The target is a helix-turn-helix transcriptional regulator from Staphylococcus.

Target sequence: MENHVKKFRTRNNWNQEELAKKVDVSRQIISLIERNRLIPSVIVATKIAKNFSINVENLFILEDKE

Starting nanobody, numbered sequentially along its chain: EVQLVESGGGLVQAGESLRLSCAASGSISDFYYQGWYRQPPGKQREGVAAILFDVSIKYAESVKGRFAISKANAKNTVYLQMNSLRPEDTAVYYCKVWQQVTQYWGQGTQVTVSS

Structure prediction before any mutation:
């Protein structure tokens, strides 16, 4: 399971710290999410998606390869 | 801490169905992700189906319309219903659950589909 967090964050010209502040988590959490090392809670995932004006379902993708 | 045990694999003919089960030693409702991967012979492991946040269900394009993922939280079990099986579905199928940084994998169950 991968995600589009880095893609949408960079489209908004935000660094990781700026996104972290917007969703009330540490920058380290954003980094872990972007590297597929952490799957966030539904609360955090929904906040991220809201800041990108997308559905949370469109934030995550099923990777064909691991 | 959590152990996953897959079952339901076997040898079947093309066009037949199998139902895989993944029994967990703990509560699967505590995980944000429950899903199935498969590793075909000589190939990399690939995602097959997933339940995310209990509401979002995703499938690989190659299995859409033929496979259905589900779970029974009361039984701590994740299922994969595989219909209209094809020889290219031959693989070891792995159950996975994931919460934050913690991922658990089963040992896998072999599914072989002969033509």
């Amino acid at each position: 399971m991968e995600n589009h967090v880095k893609k949408f964050r960079t489209r908004n010209n935000w660094n990781q710290e700026e996104l972290a502040k917007k969703v009330d988590v540490s920058r380290q959490i954003i980094s872990l999410i972007e590297r597929n090392r952490l799957i966030p809670s539904v609360i955090v995932a929904t906040k991220i998606a809201k800041n990108f004006s997308i559905n949370v379902e469109n934030l995550f993708i099923l990777e064909d390869k691991e | 801490e959590v152990q996953l045990v897959e079952s339901g694999g076997g040898l079947v003919q093309a066009g037949e169905s199998l139902r895989l089960s993944c029994a967990a030693s703990g509560s699967i409702s505590d995980f944000y992700y429950q899903g199935w991967y498969r590793q075909p012979p000589g190939k990399q492991r690939e995602g097959v189906a997933a339940i995310l946040f209990d509401v979002s269900i995703k499938y690989a394009e190659s299995v859409k319309g033929r496979f259905a993922i589900s779970k029974a939280n009361a039984k701590n079990t994740v299922y994969l219903q595989m219909n209209s099986l094809r020889p290219e579905d031959t693989a070891v199928y792995y159950c996975k659950v994931w919460q934050q940084v913690t991922q658990y994998w089963g040992q896998g169950t072999q599914v072989t589909v002969s033509s």

All structures and binding outcomes here are predictions from computer models of the complex, with nothing measured.

What happens when the starting nanobody takes p.Tyr33Leu, p.Ser56Gln, p.Tyr59Ser and p.Val101Ala?

Prediction: Binding is expected to weaken greatly, so the starting design remains the template. There, Tyr33 in CDR1 lies against target Met1 and Val101 in CDR3 against target Leu38, while the two CDR2 residues only graze the surface. The variant cannot be placed reliably. Smaller side chains may sacrifice hydrophobic contact, but no single mutation can be blamed.

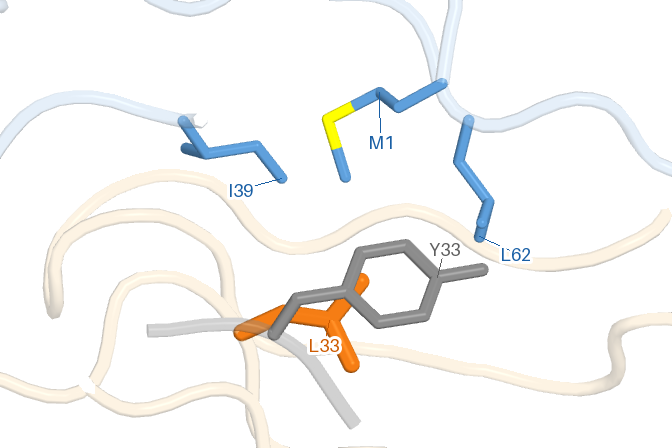
The p.Tyr33Leu site, with the old side chain gray, the new one orange, and target Met1, Ile39 and Leu62 blue. In every panel, a dashed line is a polar contact in that particular model; the description keeps to bonds found in a majority of the models.

How does the template respond to p.Tyr33Thr, p.Ala50Val and p.Leu52Phe?

Prediction: This set is predicted to weaken binding sharply and is dropped. In the template, Leu52 of CDR2 meets target Ile39 and Phe60, and Ala50 brushes target Met1 and Leu62. Enlarging both could crowd the interface while Thr33 offers target Met1 less surface, though there is no dependable model to confirm this.

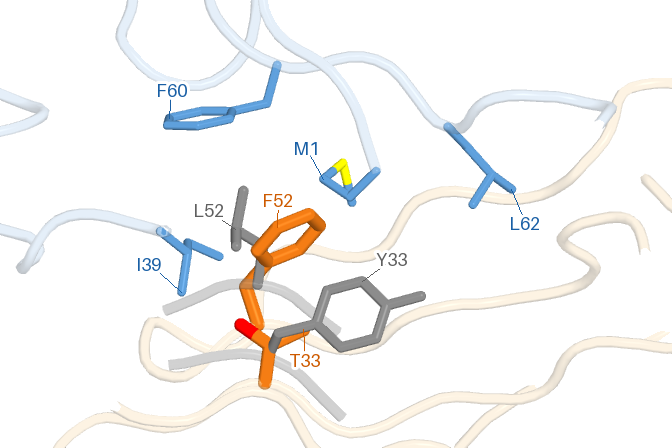
Mutations p.Leu52Phe and p.Tyr33Thr overlaid on the template's pose, with target Met1, Ile39, Phe60 and Leu62.

What does p.Gln100Asp in CDR3 do alone?

Prediction: Modeled binding weakens, and Gln100 stays. Its backbone forms a hydrogen bond with that of target Ile39. Aspartate could in principle do the same, yet the variant's placement is uncertain. A negative charge may be unwelcome beside the target's nonpolar Leu38 and Ile39.

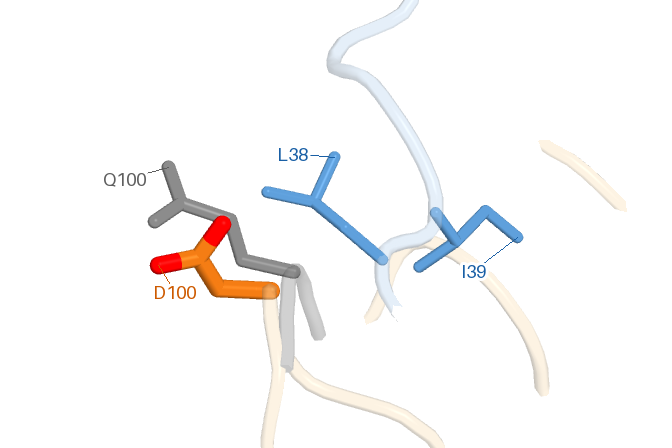
Mutation p.Gln100Asp beside target Leu38 and Ile39.

What follows from p.Tyr32Ser in CDR1?

Prediction: The mutation is predicted to strengthen binding, and this variant becomes the template. Tyr32 rests on target Ile39, Pro40 and Ser41. Serine keeps the Ile39 contact and adds a hydrogen bond to the Pro40 backbone, suggesting that a well-placed polar group can make up for lost ring surface.

Other contacts shift too. Binder Phe53 gains target Ile39 and Pro40, Leu52 trades target Ile39 for Met1, and framework residues Tyr37 and Gly47 lose their hydrogen bonds to the target.

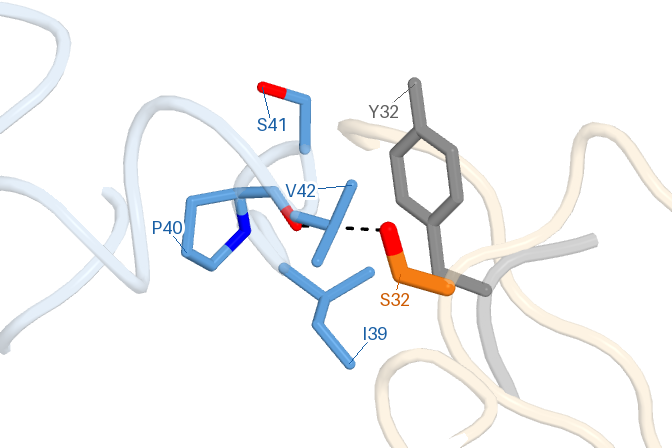
Mutation p.Tyr32Ser with target Ile39, Pro40, Ser41 and Val42.

How do p.Ser32His, p.Trp98Gln, p.Gln100Asp and p.Val101Thr fare together?

Prediction: Much weaker binding is expected, and the template stands. Its Trp98 in CDR3 covers target Met1, Asn36, Leu38 and Ile39, with Val101 also touching that leucine. The variant finds no convincing position. Making CDR3 more polar against this largely hydrophobic patch is a plausible cause, though the four effects cannot be separated.

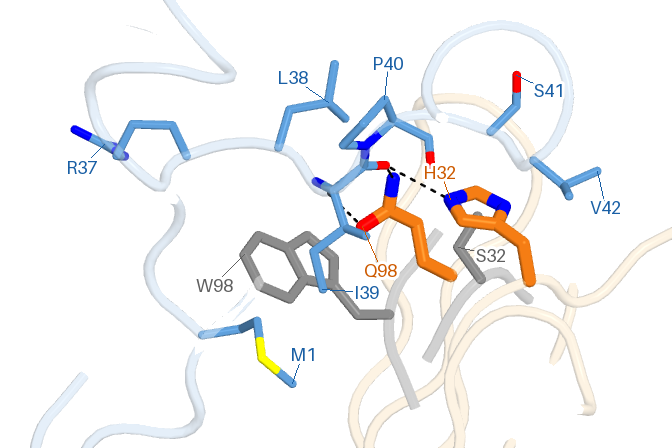
Mutations p.Ser32His and p.Trp98Gln with target Met1 and Arg37 through Val42.

What is the effect of p.Tyr33Met, p.Lys58Tyr, p.Tyr59Leu and p.Trp98Met?

Prediction: They are predicted to weaken binding severely, and none is kept. Methionines replace two rings that touch target Met1. Lys58 in CDR2, which hydrogen-bonds to the backbone of target Glu57, also goes, whereas Tyr59 has little contact to lose. Several losses may add up, but the new contacts are too uncertain to describe.

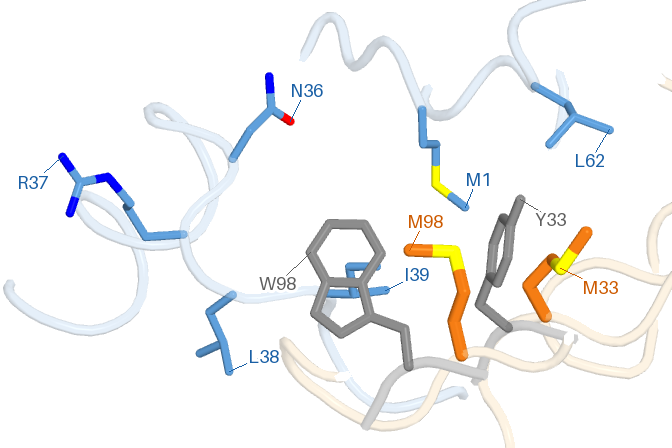
Mutations p.Trp98Met and p.Tyr33Met with target Met1, Asn36 through Ile39, and Leu62.

What happens with p.Trp98Gln by itself?

Prediction: Computed binding weakens greatly, so Trp98 remains. Without the indole across target Met1, Asn36, Leu38 and Ile39, no reliable complex emerges. This template appears to depend on that broad contact, which a smaller, polar side chain is unlikely to reproduce.

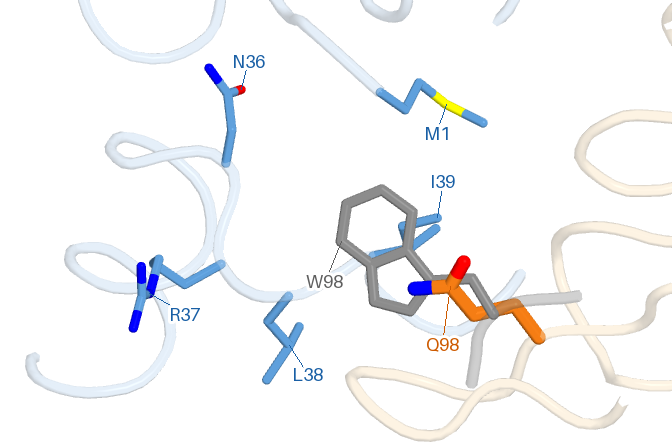
Mutation p.Trp98Gln near target Met1 and Asn36 through Ile39.

How does binding respond to p.Phe53Trp, p.Ser56Ile and p.Val101Ile?

Prediction: It is predicted to strengthen, and all three enter the template. Like phenylalanine, Trp53 in CDR2 sits against target Pro40, Ser41, Val42, Ala45, Val56 and Phe60. It gives up target Ile39 but adds a hydrogen bond to the Pro40 backbone, which a phenyl ring cannot donate.

Binder Ser32 loses its own bond to that backbone, while Tyr37 regains one to target Met1. Ile56 and Ile101 keep their predecessors' target partners, Glu57 and Leu38. Tryptophan offers an appealing explanation, but the isoleucines may contribute.

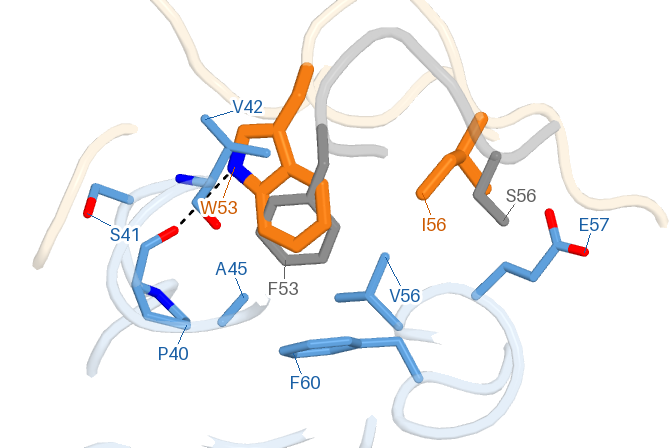
Mutations p.Phe53Trp and p.Ser56Ile with target Pro40 through Val42, Ala45, Val56, Glu57 and Phe60.

What does p.Tyr33Leu do on this template?

Prediction: Expected binding is about the same, and the mutation is not adopted. Leucine touches target Met1 and Ile39 just as tyrosine does, so nonpolar surface seems sufficient here without a ring or hydroxyl. Elsewhere, binder Leu52 and Lys58 gain target Phe60, while Trp53 loses its packing against target Pro40.

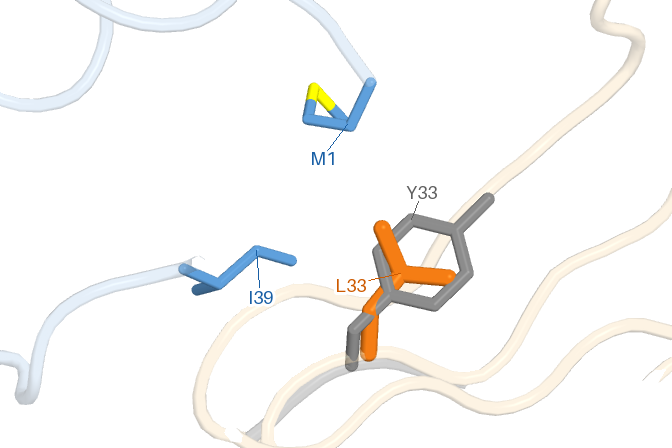
Mutation p.Tyr33Leu beside target Met1 and Ile39.

What comes of combining p.Ser32Arg, p.Tyr59Leu and p.Trp98Met?

Prediction: The combination is predicted to weaken binding and is set aside. Arg32 spans target Ile39 through Ser41 and bonds to the Ile39 backbone, but Met98 retains only Ile39 of tryptophan's target partners. Binder position 59 stays peripheral. Reduced CDR3 coverage or the added charge may outweigh arginine's new contacts.

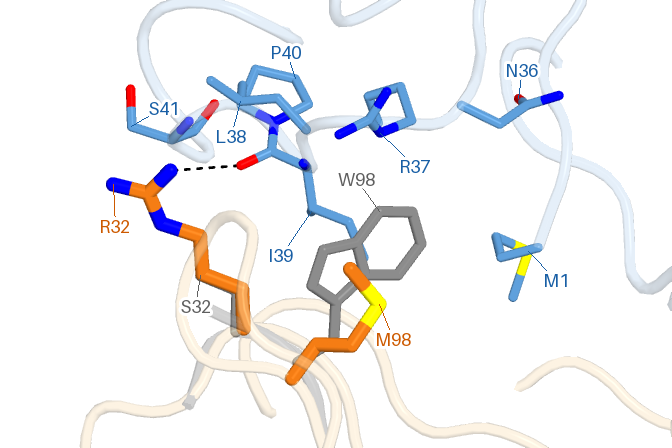
Mutations p.Trp98Met and p.Ser32Arg with target Met1 and Asn36 through Ser41.

How does a variant with p.Ala50Val, p.Trp53Leu and p.Gln100His compare?

Prediction: Its modeled binding is far weaker, leaving the template unchanged. No trustworthy arrangement is found. Leucine lacks the indole's hydrogen-bond donor and probably covers less of target Val42, Ala45, Val56 and Phe60. Valine near target Leu62 and histidine near target Ile39 could also matter.

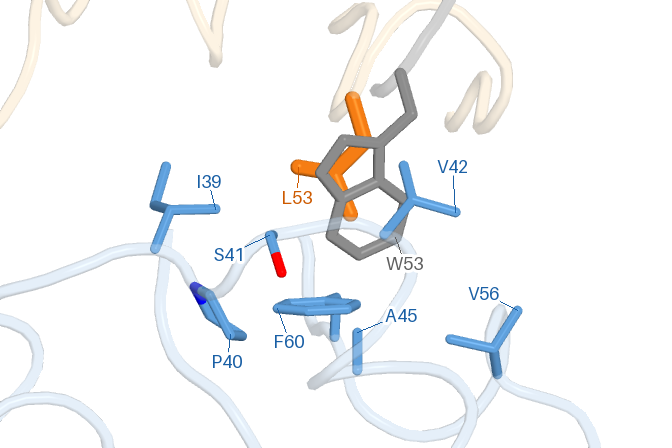
Mutation p.Trp53Leu with target Ile39 through Val42, Ala45, Val56 and Phe60.

What does p.Trp98Gln do in the current template?

Prediction: Binding is predicted to stay roughly level, and the template is retained. Gln98 keeps target Ile39 and replaces tryptophan's other contacts with a hydrogen bond to the backbone of target Arg37. Binder Ile101 moves from target Leu38 to Leu32. The same mutation is very costly before Trp53, Ile56 and Ile101 arrive, so together they seem to reduce reliance on Trp98.

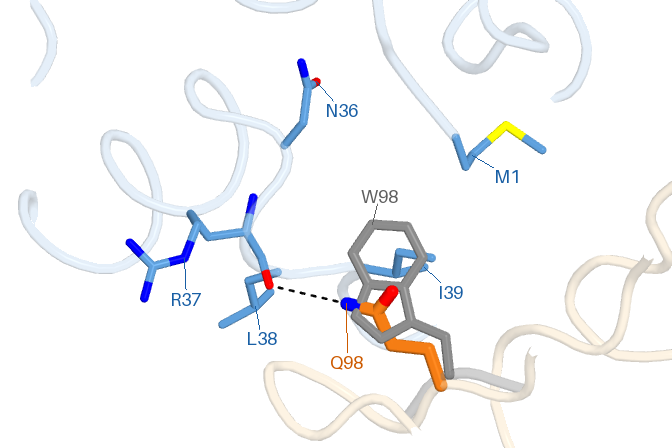
Mutation p.Trp98Gln alongside target Met1 and Asn36 through Ile39.

What results from p.Ser32Tyr, p.Leu52Ile, p.Lys96Leu and p.Gln100Leu?

Prediction: Binding weakens in the model, and the variant is discarded. Tyr32 again covers target Ile39 through Ser41, Ile52 keeps target Met1, and binder position 96 makes no lasting contact either way. Leu100 preserves the backbone bond to target Ile39 and adds target Leu38. These contacts do not explain the decline.

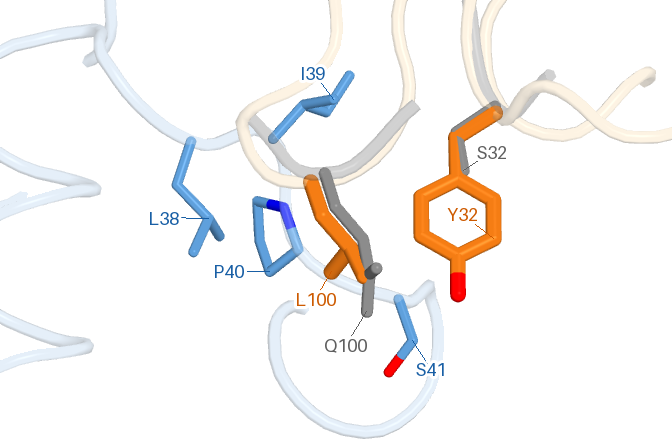
Mutations p.Ser32Tyr and p.Gln100Leu with target Leu38 through Ser41.

How do p.Ser32His, p.Tyr33Leu, p.Trp98Gln and p.Thr102Glu affect binding?

Prediction: Together they are predicted to strengthen it, making this variant the template. Where serine touches only target Ile39, His32 lies along Ile39, Pro40 and Ser41 and hydrogen-bonds to the backbones of the first two. Leu33 keeps target Met1 and Ile39, Gln98 keeps only Ile39, and Glu102, like threonine, has no persistent partner.

Binder Leu52, Trp53 and Gln100 pick up target Phe60, Ile39 and Leu38, respectively. Histidine's compact, polar ring may drive the gain, since the mutations at 33 and 98 are each neutral alone, but its effect is not isolated.

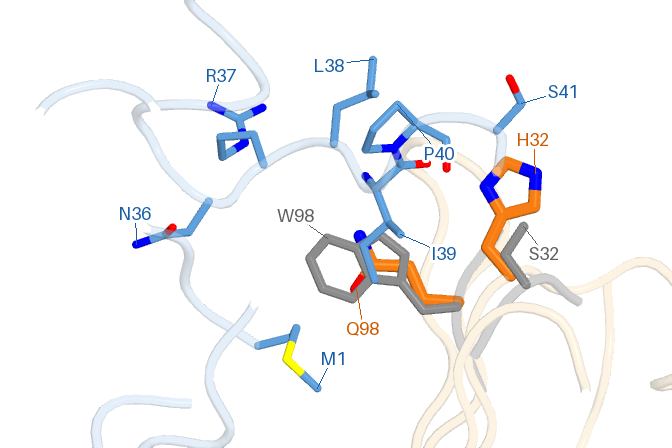
Mutations p.Trp98Gln and p.Ser32His with target Met1 and Asn36 through Ser41.

What is the consequence of p.Leu33Pro?

Prediction: A large loss of binding strength is expected, so Leu33 stays. Proline still touches target Met1 and Ile39, but neighboring binder His32 loses both hydrogen bonds and its packing against target Ile39. Proline's constrained backbone probably distorts CDR1, harming a neighbor while its own contacts survive.

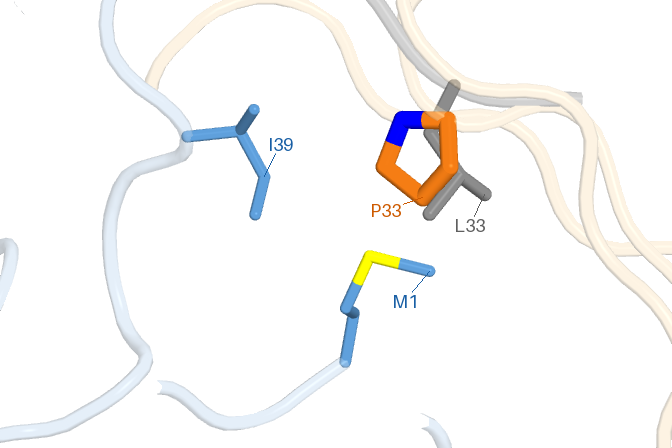
Mutation p.Leu33Pro beside target Met1 and Ile39.

Where do p.Leu52Tyr, p.Trp53Met and p.Gln99Leu lead?

Prediction: They are predicted to weaken binding greatly and are not carried forward. Tyr52 reaches beyond target Phe60 to Met1, Ile39 and Ala45, and bonds to the backbones of Pro40 and Ser41. Met53, however, holds only target Val42, and binder position 99 remains marginal. Framework Tyr37 and Gly47 lose their bonds to target Met1 and Glu63. Tyrosine's gains apparently cannot offset these losses.

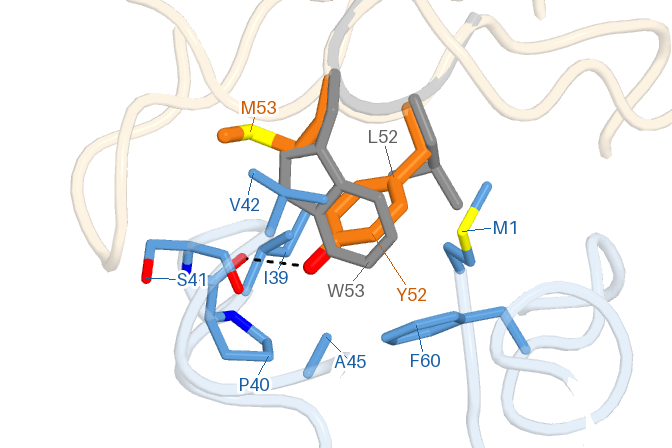
Mutations p.Trp53Met and p.Leu52Tyr with target Met1, Ile39 through Val42, Ala45 and Phe60.

How does p.Leu52Trp fare alone?

Prediction: Computed binding is much weaker, and Leu52 is kept. Tryptophan adds target Met1 and Leu62 to the existing Phe60 contact, yet both framework hydrogen bonds disappear and His32 no longer rests against target Pro40. The bulky ring may push the nanobody out of alignment.

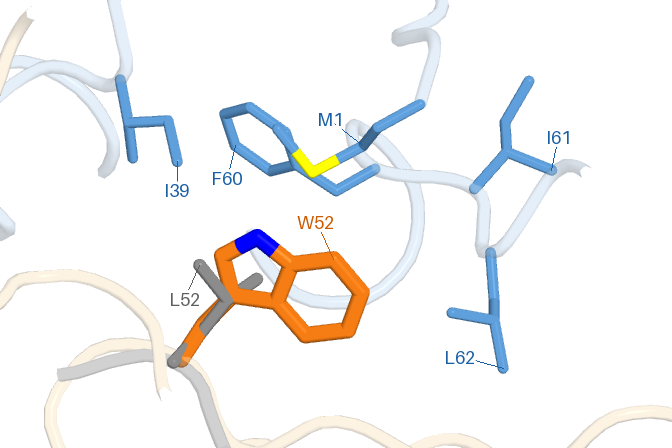
Mutation p.Leu52Trp with target Met1, Ile39 and Phe60 through Leu62.

What does p.Trp53Thr do?

Prediction: It is predicted to weaken binding sharply, so the template keeps Trp53. Threonine reaches only target Ser41 and Val42, giving up Ile39, Ala45, Val56, Phe60 and the Pro40 hydrogen bond. Binder Ile56 gains target Val56 and Phe60, and Lys96 forms a salt bridge with target Glu66, but these seem poor substitutes for a large ring on this patch.

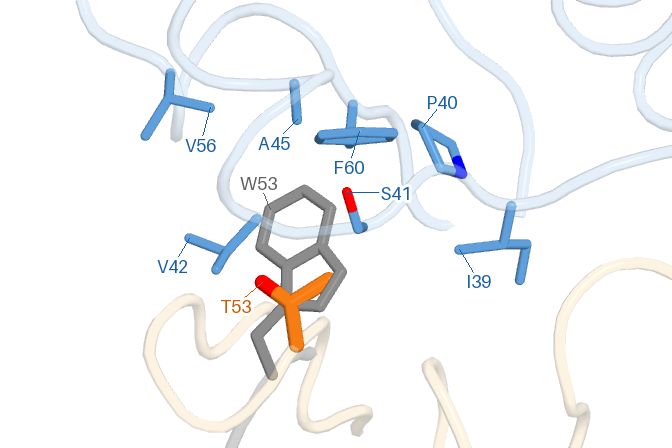
Mutation p.Trp53Thr with target Ile39 through Val42, Ala45, Val56 and Phe60.

The best design overall carries p.Tyr32His, p.Tyr33Leu, p.Phe53Trp, p.Ser56Ile, p.Trp98Gln, p.Val101Ile and p.Thr102Glu. Its interface is modeled with confidence, and it is predicted to bind far more strongly than the starting nanobody.

Final sequence: EVQLVESGGGLVQAGESLRLSCAASGSISDFHLQGWYRQPPGKQREGVAAILWDVIIKYAESVKGRFAISKANAKNTVYLQMNSLRPEDTAVYYCKVQQQIEQYWGQGTQVTVSS

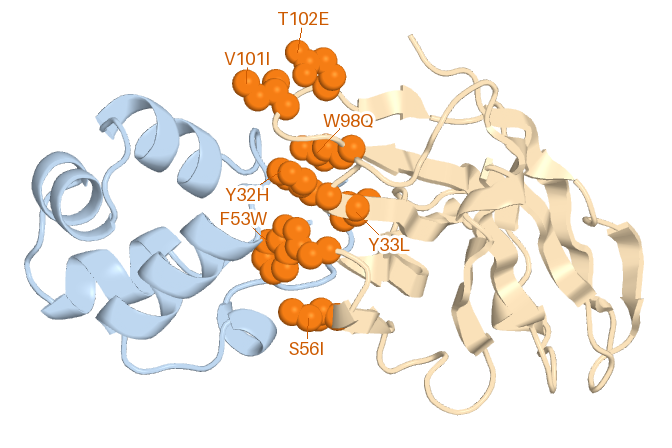
The whole final complex, with the target pale blue, the binder pale orange and side chains that differ from the start as orange spheres.

The predictions favor a binder that covers this target's hydrophobic surface while hydrogen-bonding to its backbone at Ile39 and Pro40. Binder position 53 is best served by a large aromatic side chain, with tryptophan meeting both needs, and position 32 by a compact hydrogen-bonding residue such as histidine or serine. Medium nonpolar side chains suit binder positions 33, 52 and 101, facing target Met1, Phe60 and Leu38. Binder Tyr37, Gly47, Lys58 and Gln100 supply further bonds to the target backbone. Position 98 tolerates glutamine in place of tryptophan only in designs with Trp53, Ile56 and Ile101.

In the binder, the models argue against shrinking residue 53, placing a bulky ring at 52, putting proline at 33 or introducing aspartate at 100. Extra contacts at one position are worth weighing against any they displace elsewhere.